# Designing a minibinder for a Vibrionaceae phage repressor

The target is a phage repressor protein from Vibrionaceae.

Target sequence: MRNIGFRIKNKRKLRGLTQELLAKKVGVTKAAVSRWETGKNTVASDKLSLLADILEVNADWLLTGDLFASQSEADSAVFWAPLCNEVCASAGNGEINCDYTDRELIPIPQRFIRYQNNRETIFCVLVKGDSMSPVLLDGSIIAVNSIVNDIRDGRMYLIKQGDLLRVKVLQRLPNKILLQSYNVKFKDEIYEDKDTDIQILGEVFWFSSLVPI

Starting minibinder: MKKKLKWIEIPLGVDFSEEESEELVEEAKEAIRKALIELGYEDEIEEVLEKVRERREELKKYGPLSGLAARLVF

This is the structural model for those sequences.
Amino acid sequence: MRNIGFRIKNKRKLRGLTQELLAKKVGVTKAAVSRWETGKNTVASDKLSLLADILEVNADWLLTGDLFASQSEADSAVFWAPLCNEVCASAGNGEINCDYTDRELIPIPQRFIRYQNNRETIFCVLVKGDSMSPVLLDGSIIAVNSIVNDIRDGRMYLIKQGDLLRVKVLQRLPNKILLQSYNVKFKDEIYEDKDTDIQILGEVFWFSSLVPI
Amino acid sequence: MKKKLKWIEIPLGVDFSEEESEELVEEAKEAIRKALIELGYEDEIEEVLEKVRERREELKKYGPLSGLAARLVF
């Protein structure tokens, strides 16, 4: 169960702050920050507002963890999905189990979530490489819903093949699966259903594109 | 000296059935402009907005996409 200490640590790291530097900015000791982050001390109410300002978050969100606390009046409310940088499919039911450690949360505009059947199975992954360029660029983040794992021809899927996580466009053929890349430099791959250990982790329904300035 | 803006992050939906209205596009542009002003990047506003537009145009051939929001990366 995530708590305020976890949210403080996550946002501190996102801002590139050490515990010592955050402590200096808030006006407390490094030990106090450490105890906040491990849940050993509560954050005093007079420090909460300043802490939220320094971490550039809404104070109510910091305190409660409510996904919509700062956006309750806007149509642009966001859903916060976990970023699973090291994804292990350890459950036999195809669920994605990330480490219990700190996970960065990715803001996805609610309009992209409202059409998803089950929000608890949504997670994000960082894309590495260029096989899906120009649609997915290196460093893009994709959102996947793990409950959606049946193949709809021509859609993008996150898959696990052996120990590799891959993003491909899938097509179902008789007793075969076709894996395609948007980047034409990458060849199509065809696997027999009986000869492959491909696990479909979910359909990609949203992504964020990094564009250099 | 302010941090150099290196990247923008554009959230896009895949296979989204809703069409963007002119009103939603203008609201998104204004939200981006406002955020850049608050962060001290007024001079970069038009470049950021053009990059968002260009990226959306590039991706249109791969299916319906929606959203003009951007997240700034330094």
């Amino acid at each position: 169960m995530r708590n305020i200490g976890f949210r403080i640590k996550n946002k501190r790291k996102l801002r590139g702050l050490t515990q010592e530097l955050l402590a200096k900015k808030v006006g407390v000791t490094k030990a106090a920050v450490s105890r906040w982050e491990t849940g050993k001390n509560t954050v005093a109410s007079d420090k909460l507002s300043l802490l939220a300002d320094i971490l550039e978050v809404n104070a109510d969100w910091l305190l409660t963890g409510d996904l919509f606390a700062s956006q309750s009046e806007a149509d642009s409310a966001v859903f916060w999905a976990p970023l699973c940088n090291e994804v292990c499919a350890s459950a036999g039911n195809g669920e994605i189990n990330c480490d219990y450690t700190d996970r960065e949360l990715i803001p996805i505009p609610q309009r992209f979530i409202r059409y998803q059947n089950n929000r608890e199975t949504i997670f994000c992954v960082l894309v590495k490489g260029d096989s899906m360029s120009p649609v997915l660029l290196d460093g893009s983040i994709i959102a996947v819903n793990s409950i959606v794992n049946d193949i709809r021809d021509g859609r993008m899927y996150l898959i696990k093949q052996g120990d590799l996580l891959r993003v491909k466009v899938l097509q179902r053929l008789p007793n075969k699966i076709l894996l395609q890349s948007y980047n034409v430099k990458f060849k199509d791959e065809i696997y027999e259903d009986k000869d492959t250990d491909i696990q479909i982790l979910g359909e990609v329904f949203w992504f964020s594109s990094l564009v250099p300035i | 000296m302010k941090k150099k803006l290196k990247w923008i992050e554009i959230p896009l939906g895949v296979d989204f059935s809703e069409e963007e209205s002119e009103e939603l596009v203008e609201e998104a542009k204004e939200a981006i402009r406002k955020a850049l002003i608050e962060l001290g990047y007024e001079d970069e506003i038009e470049e950021v907005l053009e990059k968002v537009r260009e990226r959306r145009e590039e991706l249109k051939k791969y299916g319906p996409l929606s959203g003009l929001a951007a997240r700034l990366v330094f």

Every structure and outcome here is a computer prediction, and nothing has been measured in a laboratory.

## The binder's strands, loops and second helix

Q: What does E9T/D15S/R55S do to the starting design, the initial parent?

A: It is predicted to destabilize the complex. Charged side chains in the binder's first strand, a loop and the second helix become small hydroxyl-bearing ones. Neither design has a reliable placement on the target, so contacts cannot explain the difference.

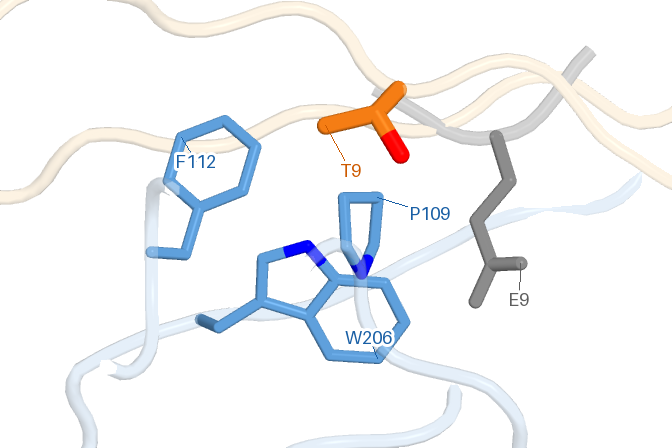
E9T near target Pro109, Phe112 and Trp206, with the old side chain gray, the new one orange and the target's residues blue. In every panel, a dashed line is a polar contact in that particular model; the text goes by what most predictions agree on, which may be fewer bonds.

Q: How does R55K/Y62S/V73F compare with the same parent?

A: The prediction is again a less stable complex. The second helix keeps a positive charge and loses an aromatic ring, while the second strand gains a ring. The binding position remains too uncertain to interpret.

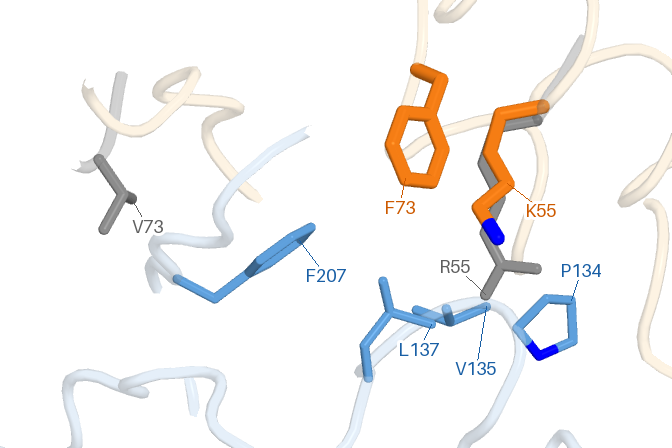
R55K and V73F with target Pro134, Val135, Leu137 and Phe207.

Q: What about L5P alone, in the loop before the first strand?

A: This substitution is predicted to stabilize the complex and enters the parent. Where there was no dependable arrangement, binder Pro5 now rests against Ile213, the target's terminal residue. Proline restricts the backbone, which may help position the neighboring strand.

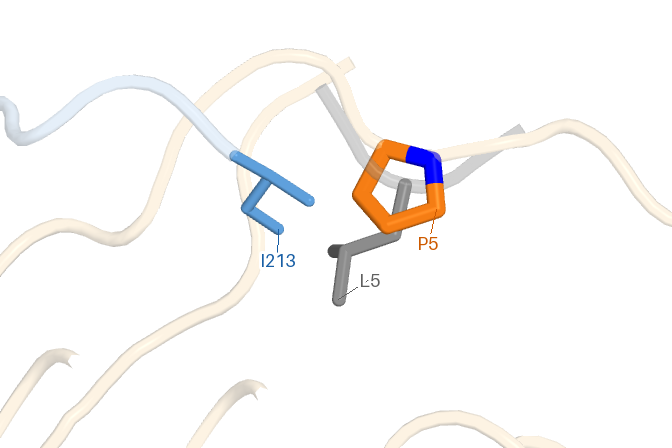
L5P beside target Ile213.

Q: What happens with P11D/A69E, one substitution in each strand?

A: A large stabilization is predicted, and both are carried forward. Binder Pro11 lay against target Trp206; Asp11 keeps that contact, adds Phe112 and hydrogen-bonds to Ser208. Binder Ala69 had no consistent partner, whereas Glu69 reaches target Pro109 and Phe112. Binder Leu59 also gains contact with target Phe207.

Removing proline may suit a strand, and glutamate reaches farther than alanine, but this trial cannot divide the credit.

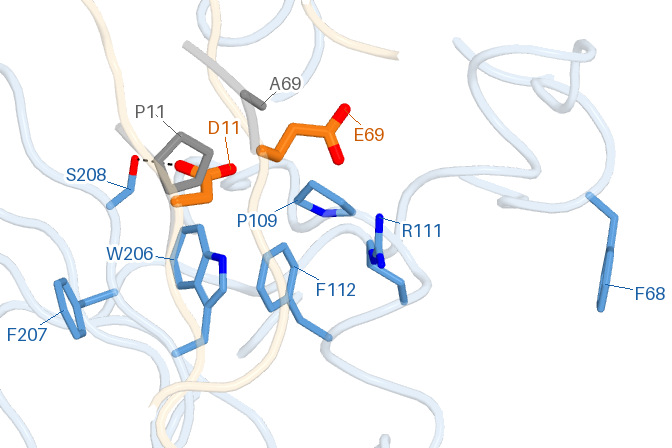
P11D and A69E among target Pro109, Arg111, Phe112, Trp206 and Ser208.

## The target's Pro134 loop and its hydrophobic strand

Q: How does the second helix respond to K51R/E58F/Y62M?

A: The complex is predicted to be far less stable. Binder Arg51 extends lysine's hydrogen bonding from the backbone of target Pro212 to that of Ile213. Phe58 adds target Val135 to glutamate's contact with Pro134. Met62 keeps tyrosine's contacts with target Val135 and Tyr182 but loses Pro134.

A flexible methionine may cover this patch less well than a flat ring, though any of the three could be responsible. Added contacts do not guarantee improvement.

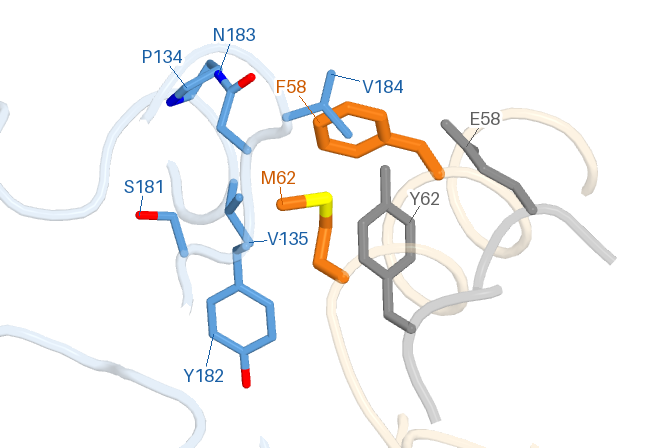
Y62M and E58F with target Pro134, Val135 and Tyr182.

Q: What follows from R55N/E69A, which shortens two charged side chains?

A: Strong destabilization is predicted. Binder Arg55 hydrogen-bonded to the backbone of target Pro134 and Val135 and lay against Leu137; Asn55 only grazes Val211. The binder also sits differently, with Ala69 leaving target Pro109 and Phe112 for Trp206 and Ser208 and pairing its backbone with Phe207 and Ser209. The longer side chains may help hold the parent's orientation.

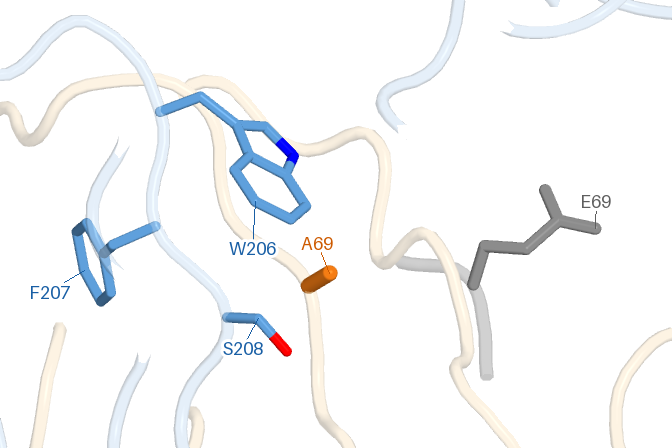
E69A with target Trp206, Phe207 and Ser208, the old binder overlaid on the new pose.

Q: Do the conservative strand substitutions L12I/V14L/L68M matter?

A: They are predicted to stabilize the complex, and all join the parent. Binder Ile12 keeps leucine's backbone pairing and packing with target Phe207. Leu14 stays paired with target Phe205 but loses valine's contacts with Met156, Val204 and Phe207. Position 68 brushed target Arg111 and Phe112, and now brushes only Phe112. Binder Asp15 also approaches the like-charged target Glu203.

Isoleucine generally favors strands, but these contacts do not explain the gain.

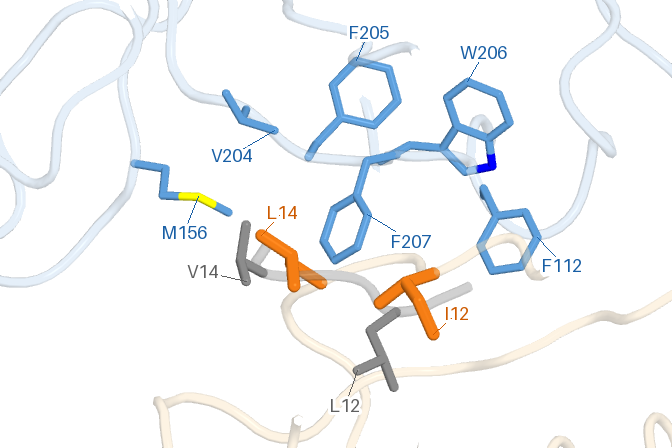
V14L and L12I with target Met156, Val204, Phe205 and Phe207.

## Around the target's Phe112 helix and the binder's second helix

Q: What is the effect of F16Y/E69F, in a loop and the second strand?

A: The pair is predicted to destabilize the complex greatly. Binder Tyr16 keeps phenylalanine's packing on target Phe112 and Tyr115, adds Leu67 and hydrogen-bonds to the Arg111 backbone. Phe69 touches target Phe68 and Phe112 but gives up glutamate's contact with Pro109 and its salt bridge to Arg111. A ring cannot replace that charge pairing, which plausibly contributes to the loss.

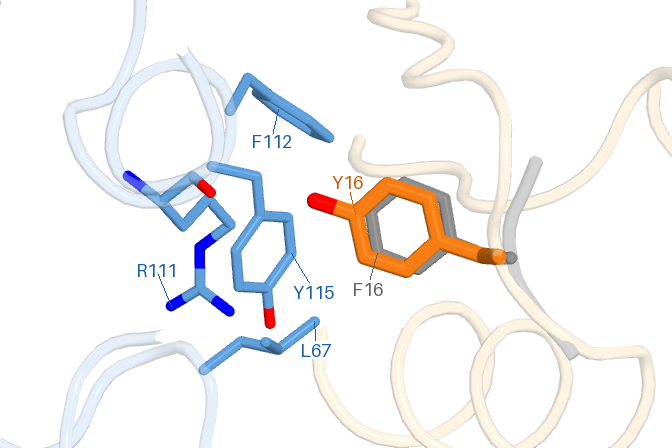
F16Y with target Leu67, Arg111, Phe112 and Tyr115.

Q: How does I8Q/Y62V, in the first strand and second helix, fare?

A: A steep fall in stability is predicted, and the binder no longer docks reliably. In the parent, Ile8 pairs its backbone with target Val211 and packs against Ile213, while Tyr62 covers target Pro134, Val135 and Tyr182. Polar glutamine and short valine may each weaken a separate hydrophobic anchor.

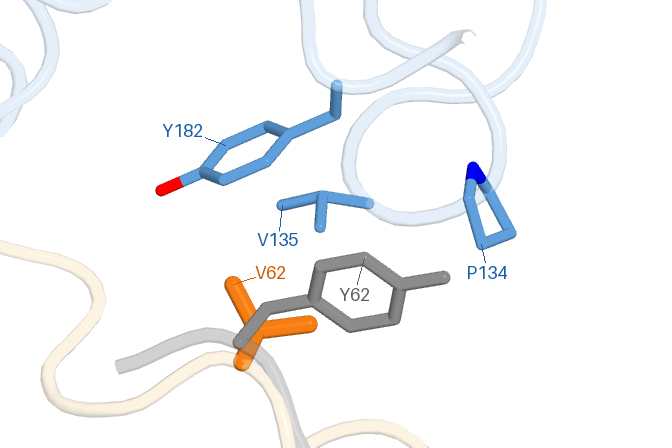
Y62V overlaid on the parent's pose, with target Pro134, Val135 and Tyr182.

Q: Where does R55K/E69A leave the design?

A: It leaves the complex much less stable in the prediction. Binder Lys55 hydrogen-bonds to the backbone of target Pro134 and touches Val211, but misses arginine's bond to Val135. Ala69 keeps target Phe112 while losing Pro109 and the Arg111 salt bridge. Arginine's branched tip may suit this loop better than lysine's amine, although the change at 69 could account for the result.

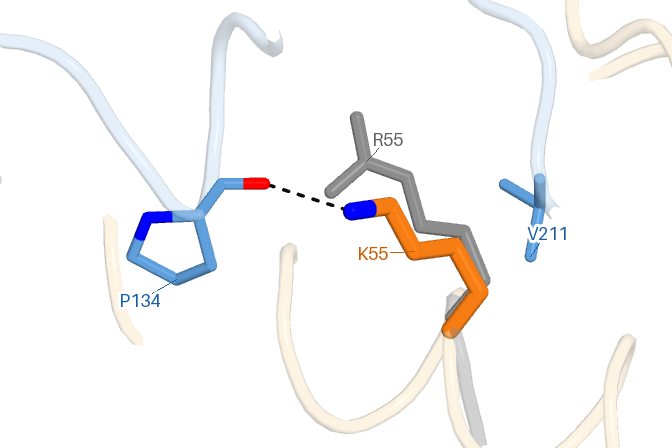
R55K with target Pro134 and Val211.

Q: What comes of E9K/Y62H/F74M?

A: This trial is predicted to destabilize the complex. Binder Lys9 still lies on target Leu210 but lacks glutamate's hydrogen bond to Ser208. His62 keeps tyrosine's packing partners, though the backbone hydrogen bond to target Tyr182 disappears. Position 74 makes no lasting contact either way.

Elsewhere, binder Glu69 stops packing on target Arg111, while Leu14 and Arg55 gain contacts. The lost hydrogen bonds may outweigh those gains.

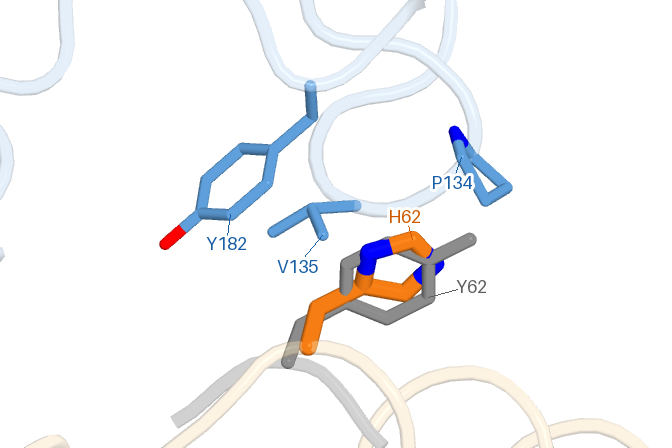
Y62H with target Pro134, Val135 and Tyr182.

## Along the target's C-terminal segment

Q: How is I10V/E20D/E58R, spanning the first strand and both helices, received?

A: The predicted destabilization is large, and no trustworthy binding position remains. The parent's Ile10 pairs with target Ser209 and packs on Val211, Glu20 hydrogen-bonds to target Tyr115, and Glu58 touches target Pro134. Shortening the first two and reversing the third's charge could each contribute.

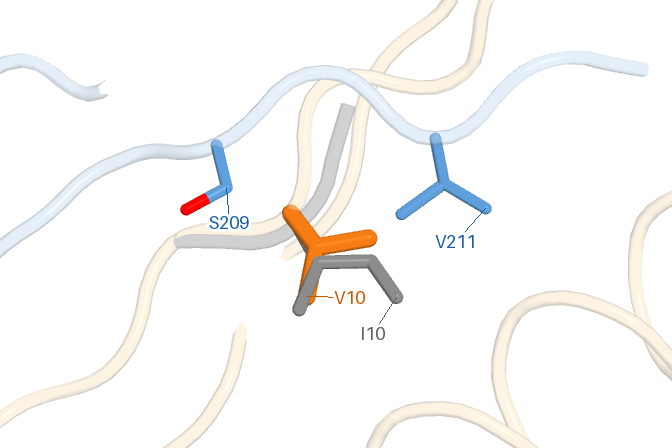
I10V with target Ser209 and Val211.

Q: What if the substitutions stay within the first strand, as in I8K/I10T?

A: The complex is predicted to be severely destabilized. The binder's isoleucines packed on target Ile213 and Val211 while their backbones paired with Val211 and Ser209; the variant finds no reliable placement. Lysine adds charge and threonine a hydroxyl, so this side of the strand probably needs to stay hydrophobic.

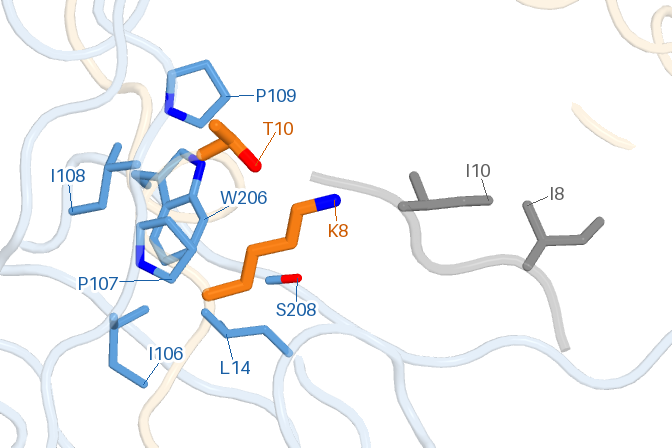
I8K and I10T overlaid on the parent's pose, with target Ile108, Pro109, Trp206 and Ser208.

Q: What does K3E/W7H/E69D, in the opening loop and both strands, bring?

A: It brings a major predicted loss of stability. Binder position 3 has no regular partner before or after. Trp7 covered target Leu210, Val211 and Pro212, all of which His7 leaves. In a changed binding arrangement, Asp69 touches target Phe112 and pairs its backbone with Phe205 and Phe207, without the Arg111 salt bridge. Keeping an aromatic ring and an acid is apparently insufficient when both shrink.

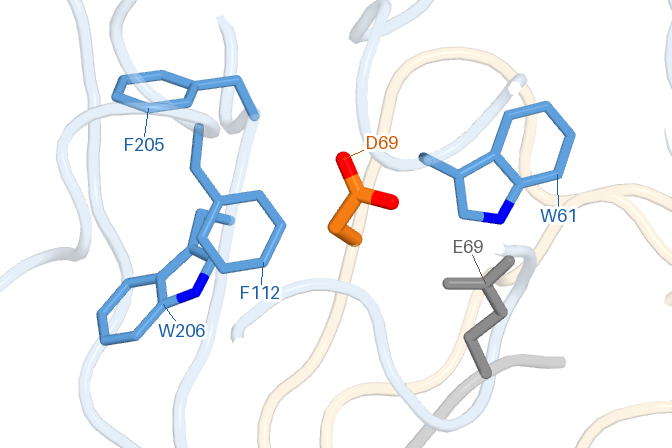
E69D with target Trp61, Phe112, Phe205 and Trp206, the old binder overlaid on the new pose.

Q: And W7G/K51E/E58L, in the first strand and second helix?

A: Here the complex is predicted to be sharply destabilized. Binder Gly7 merely skims the surface tryptophan covered. Position 51 trades target Pro212 and Ile213 for Val211, while Leu58 keeps glutamate's contact with Pro134. Binder Asp15 also loses its salt bridge to target Arg152. Glycine removes a broad packing surface and loosens the strand, a likely but unisolated cause.

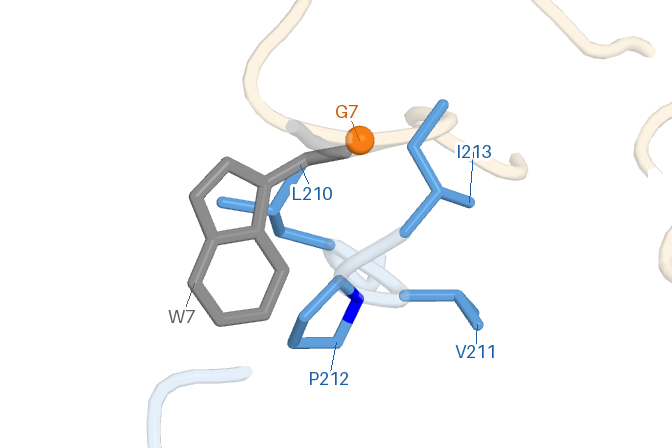
W7G with target Leu210, Val211, Pro212 and Ile213.

Q: What is the outcome of E47K/P64L, in the second helix and the loop after it?

A: Together they are predicted to stabilize the complex, and both are kept. Binder Glu47 had no persistent contact, whereas Lys47 lies against target Ile213. Position 64 moves from target Arg155 to Val135, and binder Leu14 regains target Phe207. Lysine's long hydrocarbon stem and leucine's branched tip both plausibly suit their nonpolar partners.

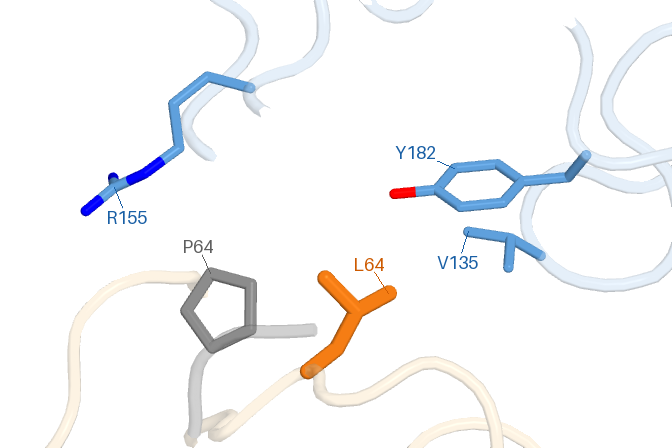
P64L with target Val135, Arg155 and Tyr182.

## The whole interface

The best design carries L5P/P11D/L12I/V14L/E47K/P64L/L68M/A69E and is predicted to form a far more stable complex than the start, with a confidently modelled interface.

Final sequence: MKKKPKWIEIDIGLDFSEEESEELVEEAKEAIRKALIELGYEDEIEKVLEKVRERREELKKYGLLSGMEARLVF

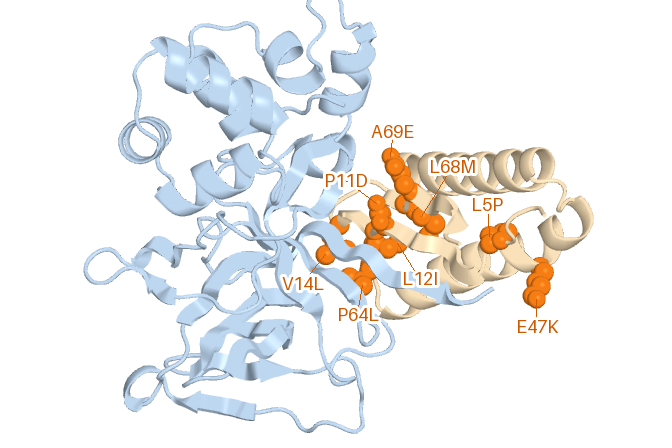
The final complex, with the target pale blue, the binder pale orange and side chains that differ from the start as orange spheres.

Since most substitutions came in groups, individual preferences are inferences. The predictions favor a binder strand, residues 6 to 14, paired with the target's backbone from Phe205 to Ile213. It works best with Pro5 before it, a large aromatic at 7, hydrophobic side chains at 8, 10, 12 and 14, and Glu9 and Asp11 hydrogen-bonding to target Ser208.

At the target's Pro134 and Val135, the models favor binder Arg55 for backbone hydrogen bonds, with Tyr62 and Leu64 for packing. Binder Lys47 adds cover on target Ile213. Around the target's helix, binder Phe16 and Glu69 pack on Phe112, and acids meet arginines: Glu69 and Glu27 pair with target Arg111, and Glu20 with Arg114.

The predictions argue against polar residues at binder positions 8 and 10, smaller side chains at 7, 55 and 62, and replacing Glu69 with a shorter or uncharged residue.